Designing a minibinder for a cyclic nucleotide-binding domain

An asparagine stands among leucines and isoleucines on one helix of our target, a polar spot on a greasy surface. The target is a cyclic nucleotide-binding domain-containing protein from Bacteroidota, and the binder has 64 residues, forming two helices and a tail. All structures and shifts in binding here are computed, and no experiment has checked them.

Target sequence: MLLEKLLEEFHMDLGMINPEQSRLYDSFFEKMSLKRNTFLIQEGEVERYSYFIAEGMARCWTLNHKGEEQTFWFCKAGTFSMSNISFTLQEKSEFSVQLLVDSVIYRINTEKVNDLYAAIPPLKITFGDLTARLLSRLLKRNIDLIKYSPEQYYLYMMEEYGPVFNSIPLKDIASYLGITPQALSRIRKRIF

Starting binder: SELDEARKEARKIYKKAKKEIKKMDEESEEDGEDPRERFIQRNAVMISALFQISRALGGQFVFF

The two are predicted to dock like this:
């Protein structure tokens, strides 16, 4: 059940949502198996779908003003893609969401979102709490980049992501940490 | 409607954050600031905007 997987990732339960409503939730989504490197959205596009990552991982990245790739987030299994602003406001996306590995995803069309909330009235409260937890997670990550050295944060990432961490290109890890590939190479030599 | 007004406010907040980030990027090029510190500062601007957008949309927002 998609909703239970999502809530578990954020340490939440169904609350007032009953099991029948949880099954109805799944019926709004289309399951897809996609190859690594597939784009869920490209920068400059208006997002018409929201994507839940059931298995796999995505990278969220943009081009900076110098035309260089900058990774700012990894979307792990049990979460949605990070195209919220484009999806909600129907504005062009400021970033791309691209699969790092072969993945199983579930998607919902923007046109069905109002029907989903109407079908499961408690969902608004649950997703309000989920939104607050996601925003807190983004803030914590940014604070941790200040509090911890790149080496300390790299070690944290190894533990947090587990085996799928080995599938992330080193250049994307360096970009996410805000350091050069050379600096990351030096960190890795000290650890391994 | 109230929802339409909330979305207008959310768009305003979003565009203001993008403008601030663009200004920061221009200043960093001139000052030669640490790229890591600039990255963290840009993130803080956008995260602040996301909290404000969530509030503007009634605390529930951005569909997942």
């Amino acid at each position: 059940m998609l909703l239970e997987k999502l809530l578990e990732e954020f340490h939440m339960d169904l609350g007032m949502i009953n099991p029948e409503q949880s099954r109805l939730y799944d019926s709004f989504f289309e399951k897809m198996s996609l190859k690594r490197n597939t784009f869920l959205i490209q920068e400059g596009e208006v997002e018409r779908y929201s994507y839940f990552i059931a298995e796999g991982m995505a990278r969220c990245w943009t081009l900076n003003h110098k035309g260089e790739e900058q990774t700012f987030w990894f979307c792990k299994a049990g979460t949605f893609s990070m195209s919220n602003i484009s999806f909600t406001l129907q504005e062009k996306s400021e970033f791309s969401v691209q699969l790092l590995v072969d993945s199983v995803i579930y998607r919902i069309n923007t046109e069905k979102v109002n029907d989903l909330y109407a079908a499961i009235p408690p969902l608004k409260i649950t997703f309000g709490d989920l939104t607050a937890r996601l925003l807190s997670r983004l803030l914590k990550r940014n604070i941790d980049l200040i509090k911890y050295s790149p080496e300390q944060y790299y070690l944290y990432m190894m533990e947090e992501y587990g085996p799928v961490f080995n599938s992330i290109p080193l250049k994307d890890i360096a970009s996410y940490l805000g350091i050069t590939p050379q600096a990351l190479s030096r960190i890795r030599k000290r650890i391994f | 409607s109230e929802l339409d007004e909330a979305r207008k406010e959310a768009r305003k907040i979003y565009k203001k954050a993008k403008k601030e980030i663009k200004k920061m990027d221009e200043e960093s090029e001139e000052d030669g600031e640490d790229p890591r510190e600039r990255f963290i500062q840009r993130n803080a601007v956008m995260i602040s905007a996301l909290f404000q957008i969530s509030r503007a949309l009634g605390g529930q927002f951005v569909f997942f």

Each round mutates the binder and compares the result with the running best.

What does Phe61Thr do in the tail, where the phenylalanine rests on the target's Thr131? The rank hardly moves, and the mutation is dropped. Threonine lies against the target's Thr88 and adds a backbone hydrogen bond there, perhaps trading one contact for another.

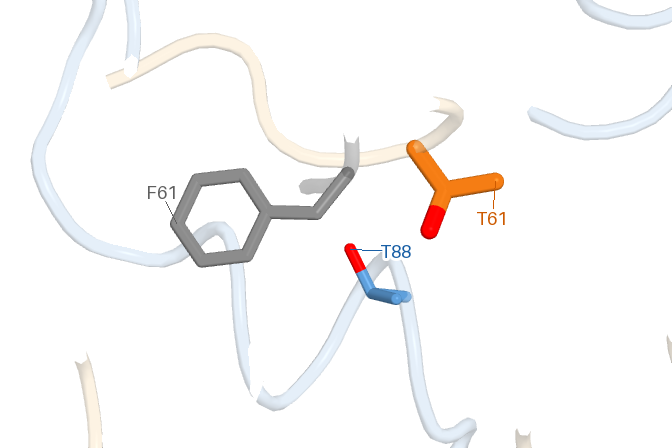
Phe61Thr by the target's Thr88, with the old binder laid onto the new pose (old side chain gray, new orange, target residues blue). In every panel, a dashed line is a polar contact in that particular model; some don't hold up in repeat predictions, and the text doesn't count them.

How about Ile40Val in the second helix, where isoleucine touches the target's Leu145 and Ile146 and its backbone hydrogen-bonds to Asn142? The score finds them about equal, so isoleucine stays. Valine keeps these contacts, suggesting that a shorter branched chain suffices.

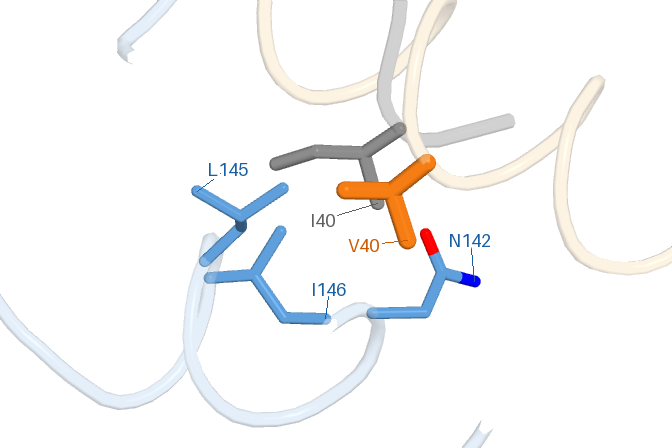
Ile40Val with the target's Asn142, Leu145 and Ile146.

What follows from Phe51Tyr + Val62His? Phe51 covers the target's Leu135 and Leu139, while Val62 only grazes its Asn84, Thr88 and Thr131. The pair is expected to enhance affinity and becomes the running best. Tyr51 retains the target's Leu135; His62 hydrogen-bonds to its Tyr117 and, through the backbone, Asn84. A better-anchored tail is plausible, though neither mutation is tested alone.

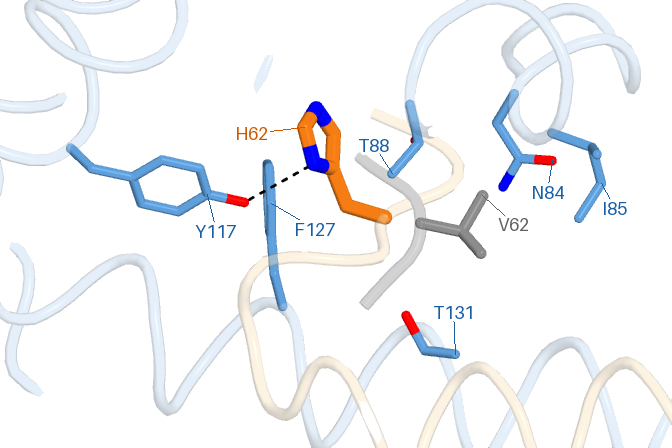
Val62His near the target's Asn84, Thr88, Tyr117 and Phe127.

Does Lys18Ala + Asp25Asn matter in the first helix, where lysine forms a salt bridge with the target's Glu94 and aspartate touches its His65? Predicted affinity is essentially unchanged, and neither is kept. The bridge disappears and Asn25 barely reaches the histidine, so these contacts seem to contribute little.

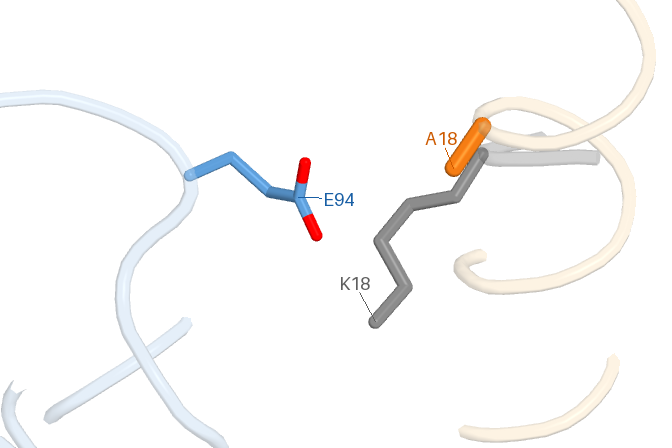
Lys18Ala beside the target's Glu94.

What of Leu50Val, given that leucine spans the target's Ile85 and Leu135? It ranks worse. Valine reaches only the target's Leu135, and the binder's Asn43 and Ile47 also lose some packing. Leucine's extra length probably helps fill this hydrophobic space.

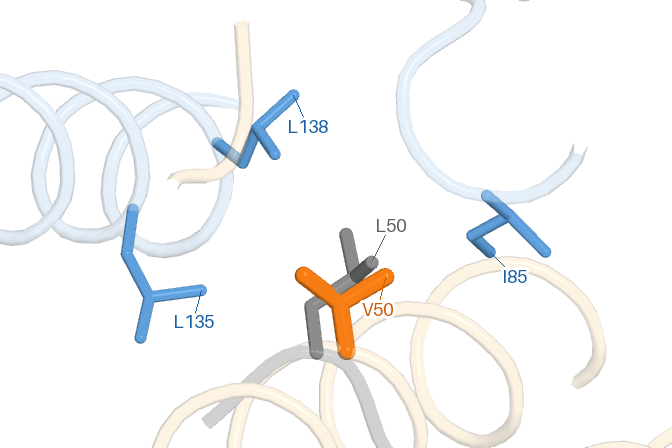
Leu50Val with the target's Ile85, Leu135 and Leu138.

How does Ala10Ser + Tyr14His fare? Alanine touches the target's Leu89, and tyrosine lies across its Ile85, Leu89, Glu91 and Glu94. The variant is inferior by the score. Serine keeps its contact, but histidine holds only the target's Ile85 and Glu94. Reduced coverage or added polarity beside a leucine could be responsible.

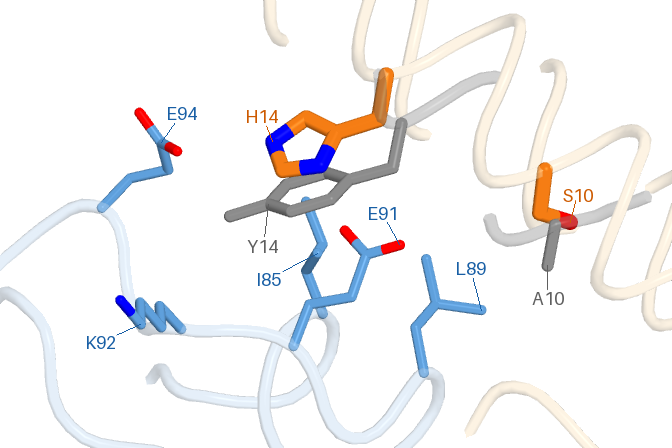
Tyr14His and Ala10Ser near the target's Ile85, Leu89, Glu91 and Glu94.

What happens with Phe39Gln, replacing a ring set against the target's Gln70, Phe72, Leu145 and Tyr176? It ranks about level and is set aside. Glutamine exchanges that packing for a hydrogen bond to the backbone of the target's Tyr176, so the ring appears dispensable.

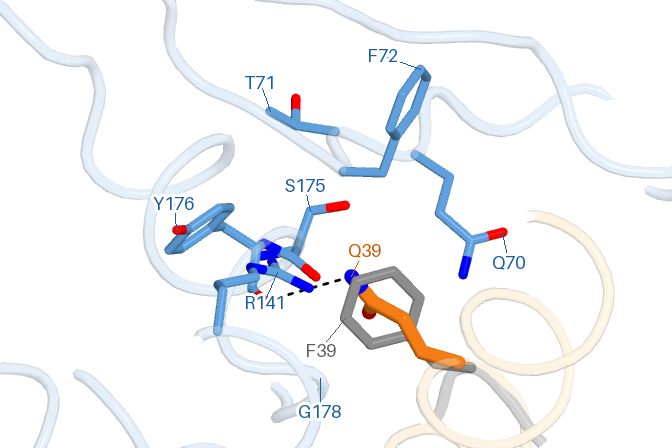
Phe39Gln near the target's Gln70, Phe72 and Tyr176.

And Arg11His + Asn43Ser + Ala44Pro + Phe61Tyr? Arg11 binds the target's Glu91 and Leu89, Asn43 hydrogen-bonds to its Asn142, and Ala44 brushes that same asparagine. Phe61 contacts the target's Asn84, Ile85, Thr88 and Thr131. This design is far less likely to bind, by the model, and has no reliable placement. Proline may disrupt the helix, but lost polar contacts could also be to blame.

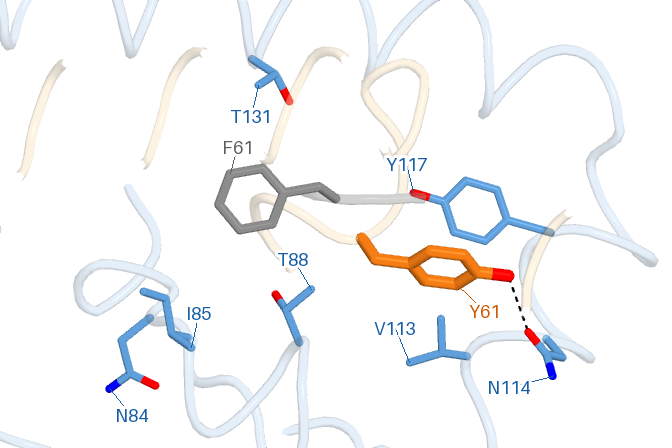
Phe61Tyr near the target's Asn84, Ile85, Thr88 and Thr131.

What does Phe39Met make of the ring's place by the target's Gln70, Phe72, Leu145 and Tyr176? It is superior by the score and joins the running best. Methionine settles on the target's Leu145 and Gly178. A flexible, nonpolar chain may fit here more comfortably than a rigid ring or a polar amide.

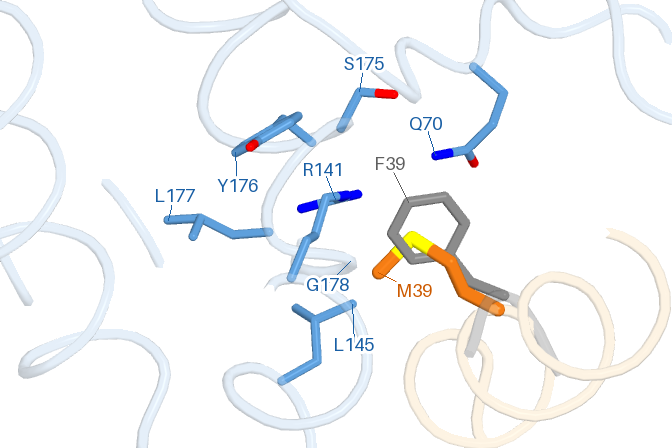
Phe39Met near the target's Leu145, Tyr176 and Gly178.

Where does Lys18Leu + Arg36Ala + Ile47Phe + Ile53Val lead? Lys18 pairs with the target's Glu94, and Arg36 hydrogen-bonds to the backbone of its Leu145, Tyr148 and Leu177. Ile47 touches the target's Leu138, Leu139 and Asn142, and Ile53 its Ile85. The set ranks far worse, with no trustworthy bound structure. Losing arginine's hydrogen bonds or crowding position 47 are likely causes, though neither is isolated.

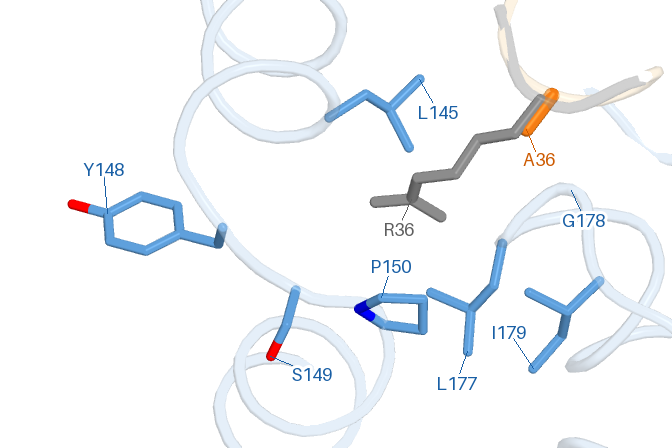
Arg36Ala near the target's Leu145, Tyr148 and Leu177, with the variant laid onto the earlier design's pose.

What comes of Ile40Gln + Phe63Tyr, when Ile40 meets the target's Asn142, Leu145 and Ile146, and Phe63 its Ser50, Phe80 and Phe127? They are expected to reduce affinity greatly. Gln40 keeps only the target's Ile146, while Tyr63 shifts toward its Phe10, Leu130 and Leu134. Both put polar groups on greasy surfaces, which is probably costly.

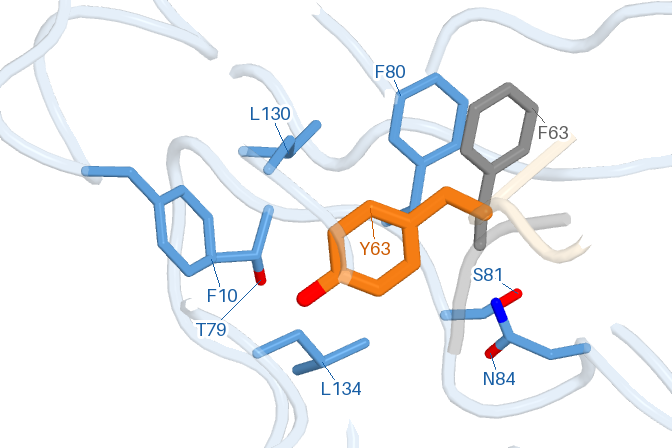
Phe63Tyr near the target's Phe10, Phe80, Leu130 and Leu134.

How does Arg7Ala + Asp25Pro + Met39Ile + Ala44Gly compare? Arg7 touches the target's Leu89 and Met39 its Leu145 and Gly178; Asp25 and Ala44 skim its His65 and Asn142, respectively. The combination ranks worse. Positions 7 and 25 lose touch, and Ile39 makes only glancing contacts. Proline and glycine may also destabilize the helices.

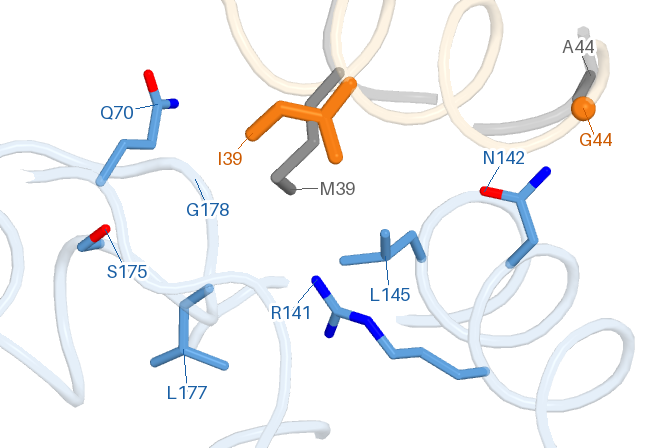
Met39Ile and Ala44Gly near the target's Asn142, Leu145 and Gly178.

What about Ala44Val alone, where alanine just reaches the target's Asn142? It is less likely to bind, by the model. Valine gains no contact, and the binder's Ile47 slips off the target's Leu139. Like glycine and proline, valine favors helices less than alanine does, which may explain the loss.

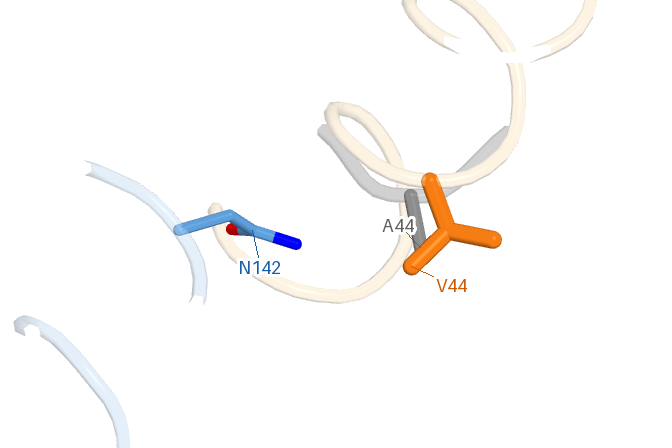
Ala44Val beside the target's Asn142.

What is the effect of Ile40Leu + Phe61Tyr? Ile40 sits by the target's Asn142, Leu145 and Ile146, and Phe61 by its Asn84, Ile85, Thr88 and Thr131. The pair is far inferior by the score. Leu40 preserves the contacts, although the binder's Met39 leaves the target's Leu145, and Tyr61 keeps only the target's Thr88. Tyrosine is a suspect, but leucine is not cleared.

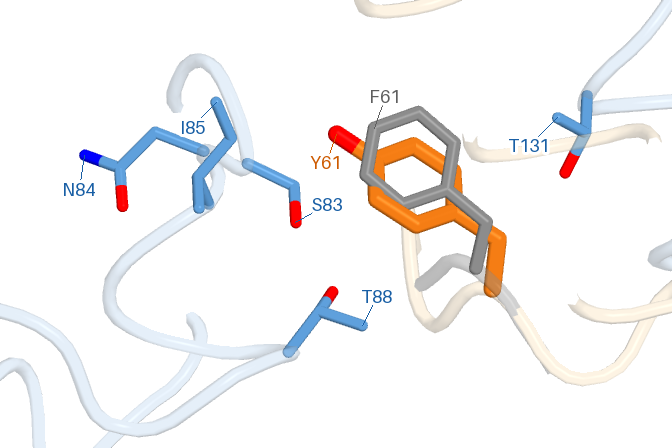
Phe61Tyr with the target's Asn84, Ile85, Thr88 and Thr131.

How will Ile53Met + Ser54Tyr + Arg55Asp + Phe63Leu turn out? Ile53 touches the target's Ile85, Ser54 grazes its Thr131 and Leu135, and Arg55 has no lasting partner. Phe63 meets the target's Ser50, Phe80 and Phe127. The set ranks better, and all four are carried forward. Met53 keeps its contact and Asp55 remains free. Tyr54 lies along the target's Gly128, Thr131, Ala132 and Leu135, hydrogen-bonding to the glycine backbone. Leu63 nestles against the target's Thr131, Leu134 and Leu135 and pairs backbones with its Ser83. Fuller coverage of this target helix may be the shared benefit.

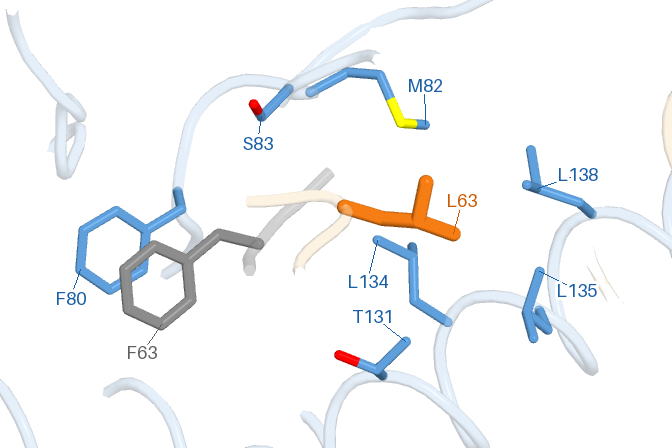
Phe63Leu near the target's Ser83, Thr131, Leu134 and Leu135.

Does Lys16Glu, a charge reversal at a position with no steady target contact, make a difference? The model sees virtually none, and lysine stays. Glutamate finds no partner either, which probably explains the tie.

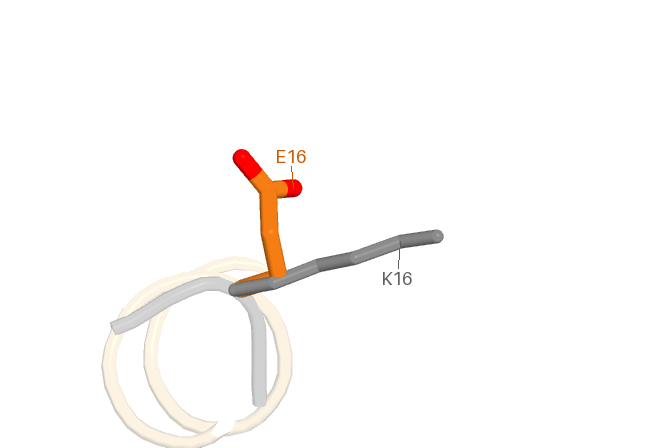
Lys16Glu, with no target residue close enough to draw.

What about Lys18Arg + Tyr54Asn, with lysine bridging to the target's Glu94 and tyrosine covering its Gly128, Thr131, Ala132 and Leu135? The rank is much the same, so the running best stands. Arginine preserves the bridge, while asparagine touches only the target's Leu135. Tyrosine's broad footprint may thus matter less than it looks, unless arginine compensates.

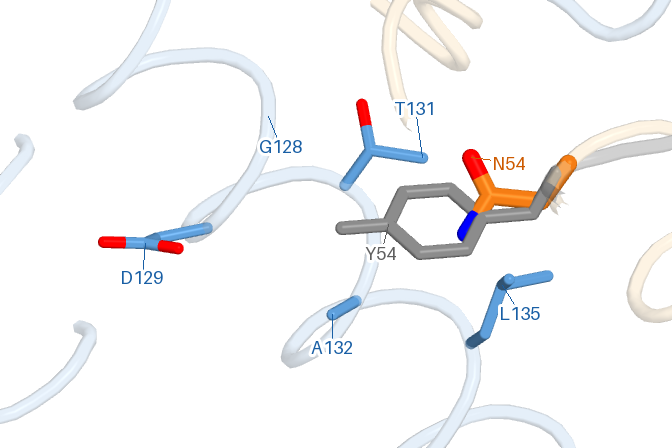
Tyr54Asn near the target's Gly128, Thr131, Ala132 and Leu135.

What results from Leu57Tyr + Gly59Val + Phe61Tyr + Leu63Trp? Leu57 brushes the target's Thr88, and Gly59 its Lys124 and Gly128. Phe61 contacts the target's Thr88 and Thr131, and Leu63 its Ser83, Thr131, Leu134 and Leu135. The set is expected to reduce affinity. Tyr57 now rests on the target's Thr88, but Tyr61 and Trp63 lose their backbone hydrogen bonds and hardly touch the target. The added bulk probably displaces the tail.

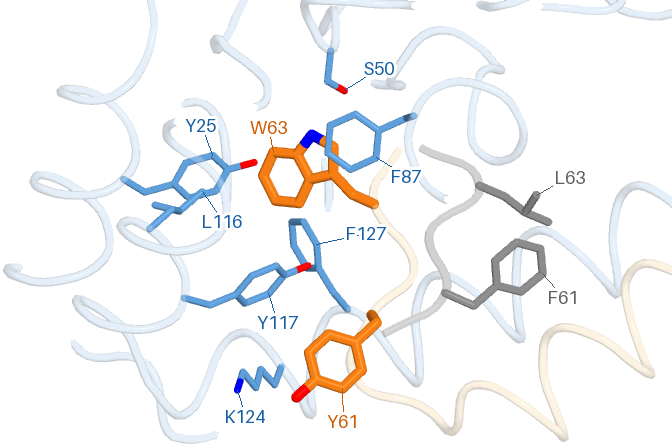
Leu63Trp and Phe61Tyr near the target's Ser50, Phe87 and Phe127, with the old binder laid onto the new pose.

The best design overall carries Phe39Met + Phe51Tyr + Ile53Met + Ser54Tyr + Arg55Asp + Val62His + Phe63Leu. It ranks far better than the start, with a confidently predicted interface.

Final binder: SELDEARKEARKIYKKAKKEIKKMDEESEEDGEDPRERMIQRNAVMISALYQMYDALGGQFHLF

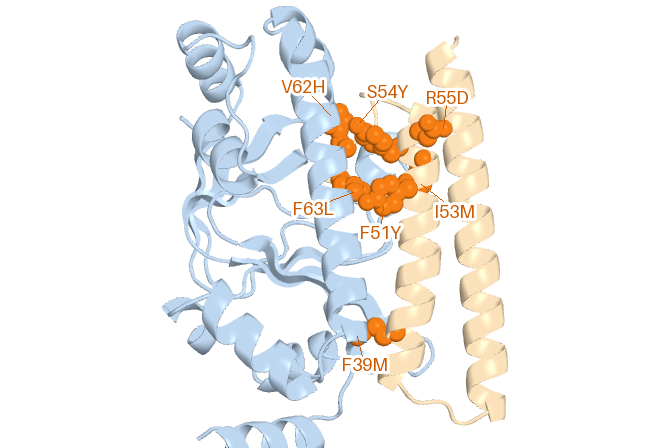
The final complex, with the target pale blue, the binder pale orange and the changed side chains as orange spheres.

The predictions favor a binder helix laid along the target's hydrophobic stretch from Leu135 to Ile146. On the binder, that means methionine at 39, isoleucine or valine at 40, alanine at 44 and leucine at 50. Binder Arg36 bonds to the target's backbone, Asn43 to its Asn142, and Ile47 covers its leucines, though none is tested alone. The same caution applies to binder Arg11 and Tyr14, which hold the target's Ile85 to Glu94 region.

In the binder's tail, the model prefers designs with His62 reaching the target's Tyr117 and Leu63 against its Leu134 and Leu135. Binder positions 16, 18 and 54 look tolerant. The predictions argue against shortening Leu50 or placing poor helix formers at 44 and, less certainly because they come only in combinations, against tyrosine at 61, glutamine at 40 and tyrosine or tryptophan at 63.